Student: This site on growth factor receptor-bound protein 2 mixes aromatic and aliphatic side chains with charged groups and polar strand backbone. How can a minibinder cover the greasy parts while giving the polar ones partners to replace water?

The target sequence is GGGWYYGRITRADAEKLLSNKHEGAFLIRISESSPGDFSLSVKCPDGVQHFKVLRDAQSKFFLWVVKFNSLNELVEYHRTASVSRSQDVKLRDM

The starting binder, 83 residues long, is LSLQRRYQIFERGIRVYLREMGGSSEDYRRRASNALEKFSAILNALAAAGEDDAEVSDEEILAHFDDPEQKELYRRAIRQALQ

The predicted pose of the binder on its target:
Amino acid sequence: GGGWYYGRITRADAEKLLSNKHEGAFLIRISESSPGDFSLSVKCPDGVQHFKVLRDAQSKFFLWVVKFNSLNELVEYHRTASVSRSQDVKLRDM
Amino acid sequence: LSLQRRYQIFERGIRVYLREMGGSSEDYRRRASNALEKFSAILNALAAAGEDDAEVSDEEILAHFDDPEQKELYRRAIRQALQ
């Protein structure tokens, strides 16, 4: 199942978990000071990058343009569509 | 204000502001969608640079817009959202 959800871990902990992993290795975590907010941490070619998972007025999840009804759908979409606008980085399980 | 709160405020304001300007329903939706996409890109750039829940100012956001017309659109959308 969904082995990518790490709950409430810090940005620094996510960096430690991902620093030695292959490109595209990722996790979803809860933001430290905003319990309803999620972040996506990803191993990119130039290091671990962090993306804010945004919510719109209908509570749909998204990073950029495409909206999803769940975190799982967001993750699955980004296995084939880059999470980065500057690099081609697709999500891969750790 | 948090990045998530900034998005919610901007979304509310841009939709009201663009509807008041008139035009076709399709034109309004396209313009609102484009503005929201640009804004989400700005917020993610700011999130990449700082703490997860770092507060951001209007000035920090405005610095990421490329031209004066986009800056003015931001200002008007925020004004609309704050009534």

Tutor: We can follow edits one variant at a time, comparing each with the current lead, the best design so far. All structures and binding effects here come from computation, not measurement. The starting design has no reliably predicted placement on the target.

Student: What does E37D/A41L, in the binder's second helix, do?

Tutor: It is computed to be unfavorable. An acid is shortened and a methyl group becomes a branched hydrocarbon, but neither design docks convincingly, so contacts cannot explain the loss.

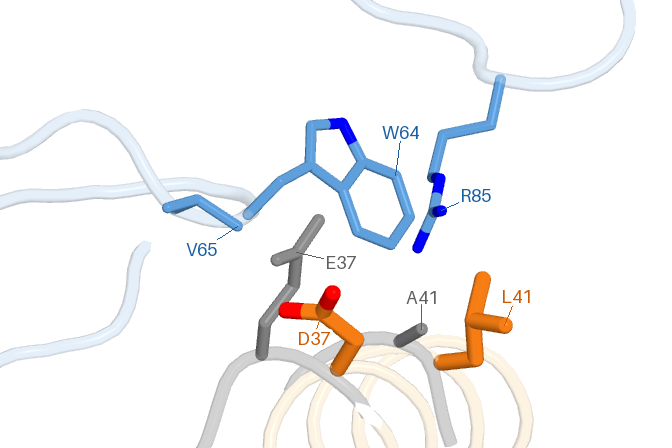
Binder edits E37D/A41L with target Trp64, Val65 and Arg85; close-ups show old side chains in gray, new ones in orange and target residues in blue. Dashes in these pictures mark polar contacts in a single prediction; the text goes by what most predictions agree on, which may be fewer bonds.

Student: And S40T/D53Q, in the second helix and a loop?

Tutor: This pair is computed to be unfavorable too. Threonine adds a branch near the helix backbone and glutamine removes a charge. The binder's placement stays uncertain, as does the cause.

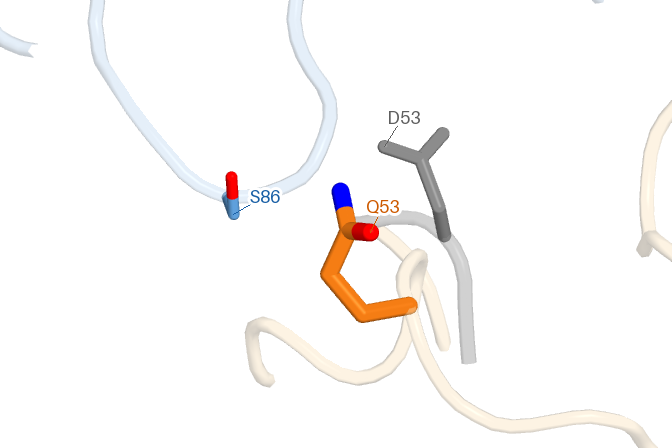
D53Q with target Ser86, the old binder overlaid on the new pose.

Student: What about Y7L/N44F, in the first and second helices?

Tutor: The computed effect is unfavorable. Both edits replace side chains that can form hydrogen bonds with pure hydrocarbon, and no dependable interface emerges.

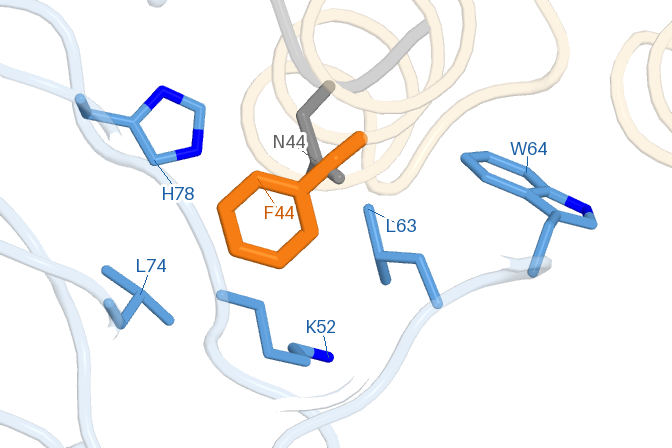
N44F with target Lys52, Leu63 and Trp64, the old binder overlaid on the new pose.

Student: How does S40P/E51D fare, in the second helix and a loop?

Tutor: It is computed to be about neutral, so the starting design stays. There is now a pose to read, however. Binder Pro40 rests against target Leu54, Phe62 and Trp64. Binder Asp51 forms a salt bridge with target Arg29 and a backbone hydrogen bond to Ser33, but lies near the target's like-charged Glu32. Plausible contacts alone do not guarantee a predicted gain.

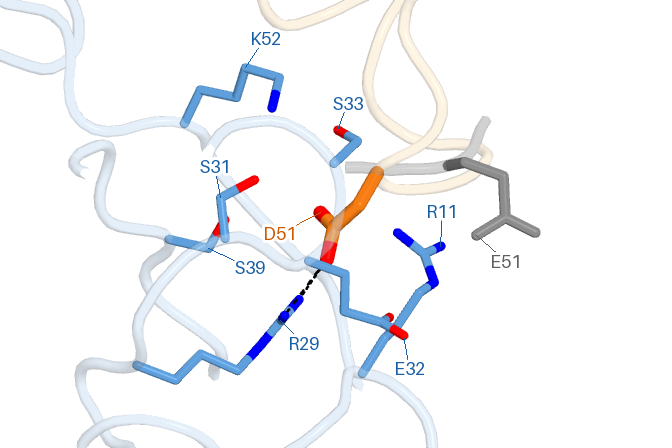
E51D with target Arg29, Glu32 and Ser33.

Student: What happens with Q4M, in the first helix?

Tutor: It is computed to be unfavorable. Methionine has similar reach to glutamine but lacks its amide. Hydrogen bonding may matter here, though neither design offers a pose firm enough to show it.

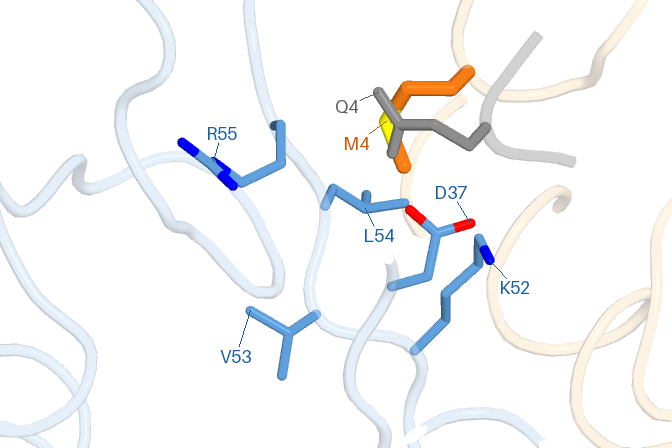
Q4M with target Asp37, Leu54 and Arg55.

Student: And N44L/E51K?

Tutor: That variant is computed to be unfavorable. It turns a helix amide into hydrocarbon and reverses a loop charge, with no trustworthy contacts to say which matters.

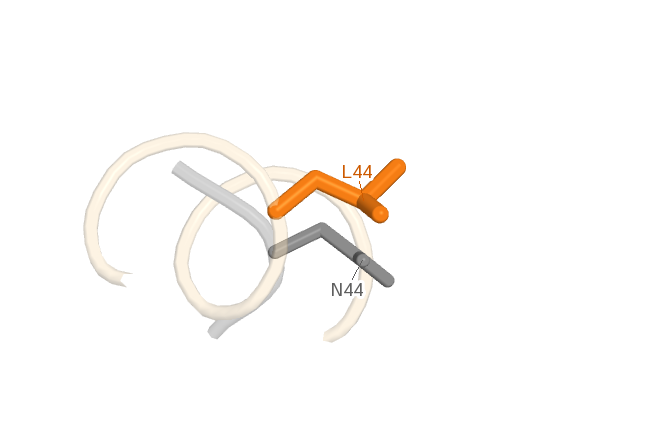
N44L, with the old binder overlaid on the new pose and no target residue close enough to draw.

Student: What does Y7W do?

Tutor: Tryptophan is computed to be unfavorable here. Its larger ring may fit less well, or the tyrosine hydroxyl may be missed, but the docking is too uncertain to decide.

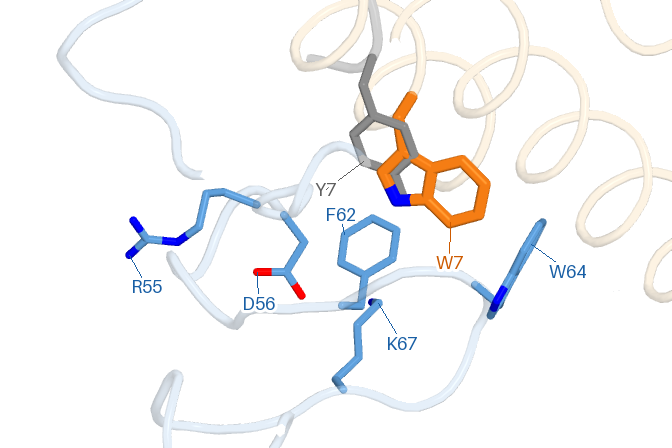
Y7W with target Phe62, Trp64 and Lys67.

Student: What about S40A/Q70L, in the second and fourth helices?

Tutor: It is computed to be strongly favorable and becomes the current lead. The binder now has a defined pose, with Ala40 against target Trp64, while binder Leu70 makes no lasting target contact. Alanine favors helices and presents a small nonpolar face to the ring, which could explain the gain. Leu70 might help the fold, however, so the credit cannot be divided.

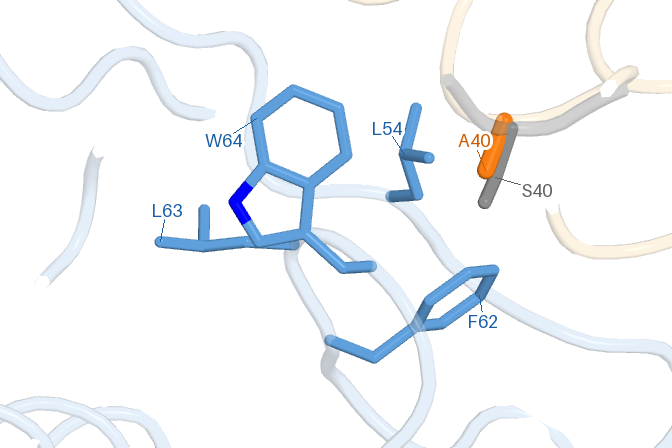
S40A with target Leu54, Phe62, Leu63 and Trp64.

Student: With those edits carried forward, how does A48V fare in the second helix?

Tutor: It is computed to be strongly unfavorable. Binder Ala48 uses its backbone to hydrogen-bond to target Arg11, and with valine the pose becomes unreliable. Valine has the same backbone groups, so its branched side chain probably disturbs their positioning.

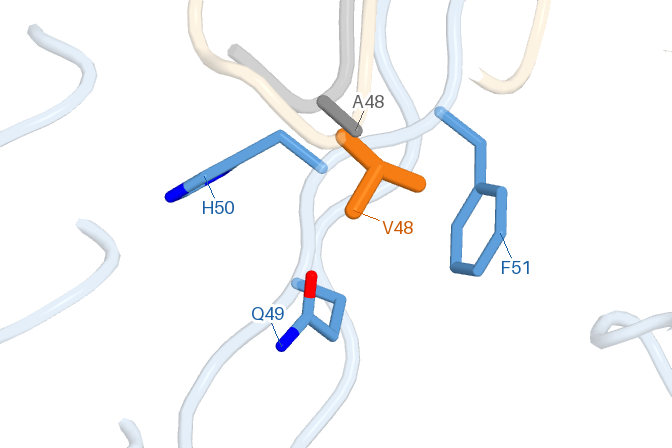
A48V with target Gln49, His50 and Phe51.

Student: And A40L/N44P?

Tutor: The computed result is strongly unfavorable, with no clear docking left. In the current lead, binder Ala40 and Asn44 both touch target Trp64, and Asn44 hydrogen-bonds to the backbone of target Lys52 and Leu63. Proline removes that amide and can kink a helix, while leucine may crowd the ring. Either could be responsible.

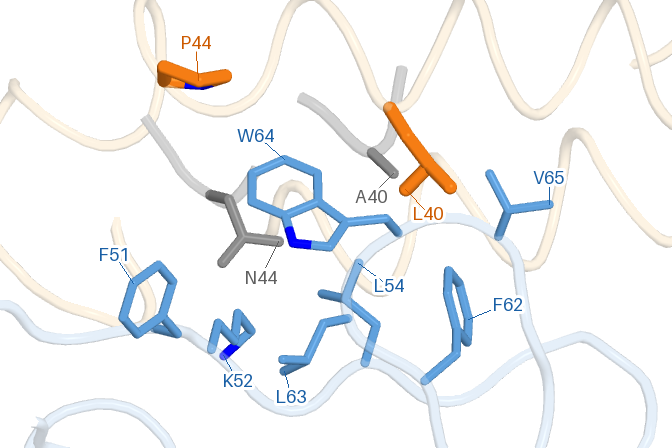
A40L/N44P overlaid on the earlier design's pose, with target Lys52, Leu63 and Trp64.

Student: What comes of Q4E/N44Y?

Tutor: This too is computed to be strongly unfavorable. Binder Gln4 lies against target Leu54 and hydrogen-bonds to the backbone of Arg55. Charged glutamate cannot donate a hydrogen bond, and tyrosine cannot mimic the compact amide of binder Asn44. Disturbing both links to the target backbone may be why the placement becomes uncertain.

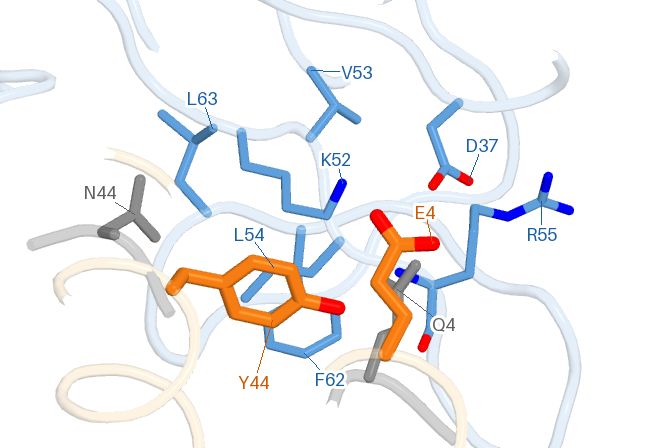
Q4E/N44Y overlaid on the earlier design's pose, with target Lys52, Leu54, Arg55 and Leu63.

Student: How about R12Y/A47Q, in the first and second helices?

Tutor: Together they are computed to be strongly unfavorable, and the defined pose is lost. Binder Arg12 only grazes target Ala57, whereas binder Ala47 sits against target Lys52 and makes a backbone hydrogen bond to Arg11. Crowding at position 47 is a reasonable suspect, though it is not isolated.

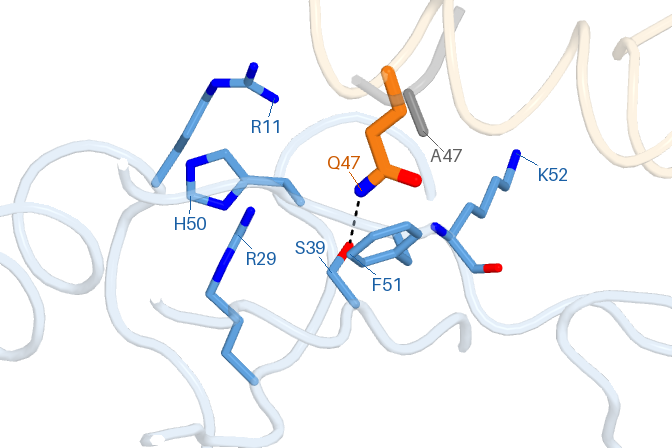
A47Q with target Arg11, Phe51 and Lys52.

Student: And E37M/A47S, both in the second helix?

Tutor: They are computed to be strongly unfavorable, again without a dependable pose. Binder Glu37 touches target Val65 and Arg85 and forms a salt bridge with the latter. Methionine cannot keep that charge pair, and serine puts a hydroxyl where binder Ala47 offers a nonpolar surface. Both may contribute.

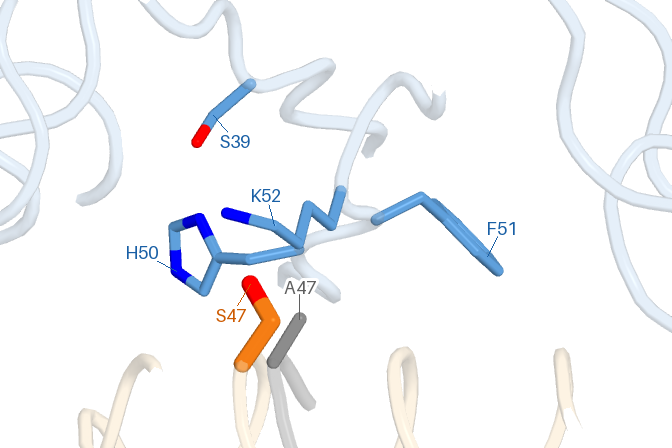
A47S with target His50, Phe51 and Lys52.

Student: What does V56L do, in a binder loop?

Tutor: It is computed to be favorable and joins the current lead. Neither valine nor leucine holds a steady contact with the target, so the interface does not explain the gain. Better packing within the binder is one possibility.

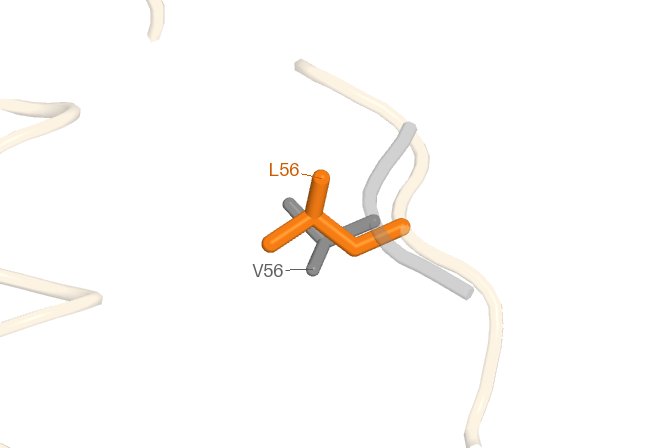
V56L, with no target residue close enough to draw.

Student: What about E11D/A48V, in the first and second helices?

Tutor: The pair is computed to be strongly unfavorable. Binder Glu11 forms a salt bridge with target Lys67, which the shorter Asp11 loses. It keeps the hydrogen bond to target Ala57's backbone and adds packing there, but remains near the target's negative Asp56.

At binder position 48, the bond to target Arg11 gives way to a backbone-to-backbone bond with His50 and contact with Phe51. Binder Gln8, Arg15 and Ala47 gain packing against target Arg55, Gln58 and Phe51, respectively, but Gln8 loses its bond to the Arg55 backbone. The new contacts apparently fail to repay the losses. Since A48V is damaging alone in the previous lead, the cost of E11D is unclear.

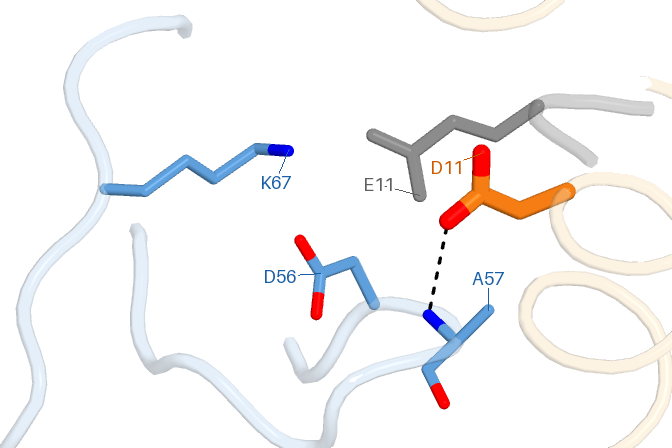
E11D with target Asp56, Ala57 and Lys67.

Student: How does A41G/N44Q fare, in the second helix?

Tutor: It is computed to be strongly favorable, and both edits enter the current lead. Binder Gln44 keeps asparagine's bonds to the backbone of target Lys52 and Leu63 and its contact with Trp64, and also reaches Phe51. Binder Gln8 gains packing against target Arg55, as does binder Ala47 against Phe51. Position 41 only brushes target Trp64 and Arg85 before and after. Glutamine's extra methylene plausibly adds packing while preserving the amide's bonds, although glycine may also let the helix settle differently.

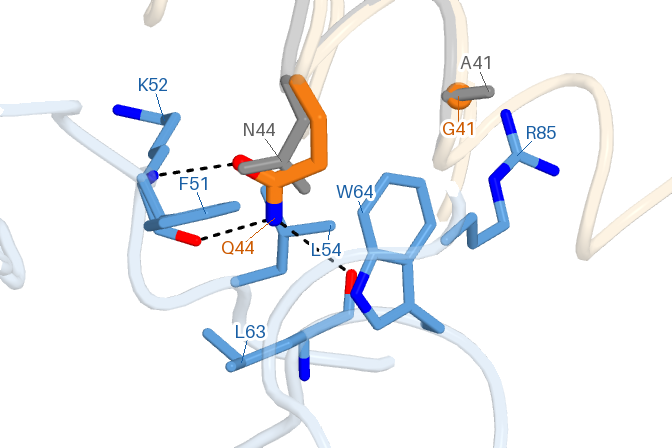
A41G/N44Q with target Phe51, Lys52, Leu63, Trp64 and Arg85.

Student: And L1M/F39L, at the binder's N terminus and in its second helix?

Tutor: The computed effect is roughly neutral, and the current lead stays. Neither position engages the target steadily before or after, and both remain hydrophobic. Binder Gln8 loses its packing against target Arg55, at little apparent cost.

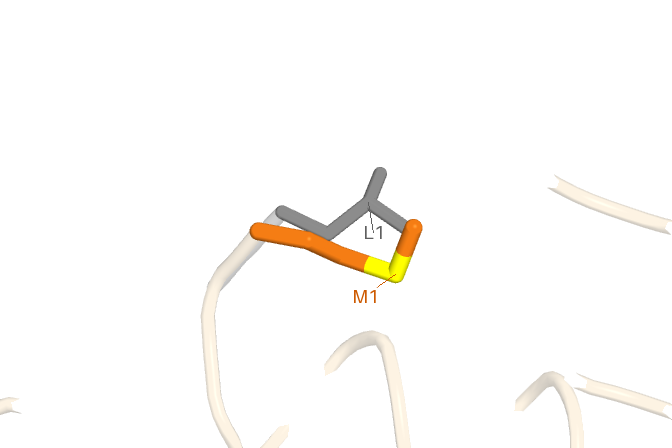
L1M, with no target residue close enough to draw.

Student: What does Q8L do, in the first helix?

Tutor: It is computed to be strongly unfavorable. Binder Gln8 hydrogen-bonds to the backbone of target Arg55 and Asp56 and lies against both, as well as Ala57. Leucine retains only the packing with Asp56 and Ala57, and binder Gln4 also loses its packing against Arg55. This single edit suggests that hydrocarbon of similar size cannot replace an amide that satisfies the target's backbone.

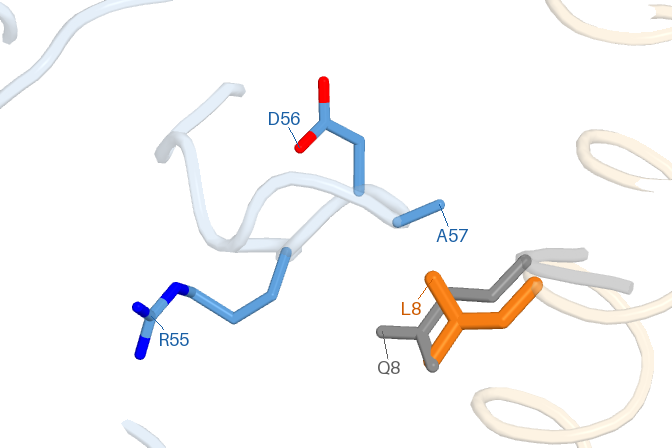
Q8L with target Arg55, Asp56 and Ala57.

Student: Which design comes out best overall?

Tutor: The one carrying S40A/A41G/N44Q/V56L/Q70L. It is computed to be far more favorable than the start, and its interface is predicted with confidence.

Its sequence is LSLQRRYQIFERGIRVYLREMGGSSEDYRRRASNALEKFAGILQALAAAGEDDAELSDEEILAHFDDPELKELYRRAIRQALQ

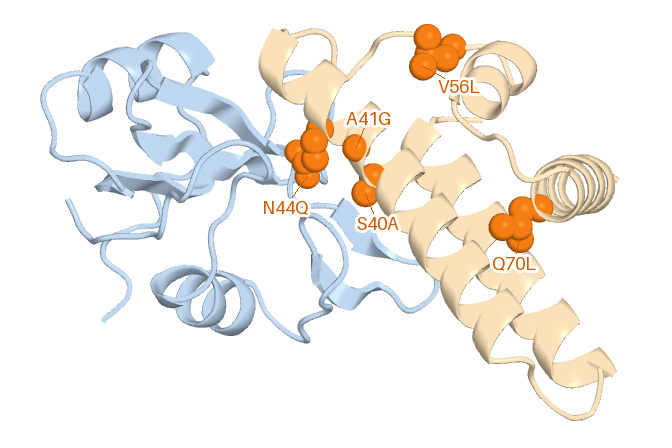
The whole final complex, with the target pale blue, the binder pale orange and side chains that differ from the start as orange spheres.

Student: So what does this target want from a binder?

Tutor: The predictions favor two helices that bring amides to the target's backbone and fit closely against its nonpolar side chains. On the binder's first helix, Gln4 and Gln8 bond to the backbone around target Arg55, with Gln4 also reaching target Asp37. Binder Tyr7 supplies a ring against target Phe62. On the second helix, Gln44 bridges the backbone of target Lys52 and Leu63 while touching Phe51 and Trp64.

Around it, the models favor mostly small nonpolar residues: binder Ala40 against target Trp64, and Ala47 and Ala48 presenting their backbone to target Arg11, with the larger Leu43 covering target Leu54. Long acids, binder Glu11 and Glu37, pair with target Lys67 and Arg85.

The predictions argue against hydrophobic replacements for the glutamines at binder positions 4 and 8, tryptophan at 7 and valine at 48. Less certainly, because those edits come in pairs, they disfavor losing the amide at 44, putting leucine at 40, enlarging Ala47 or giving up either salt bridge.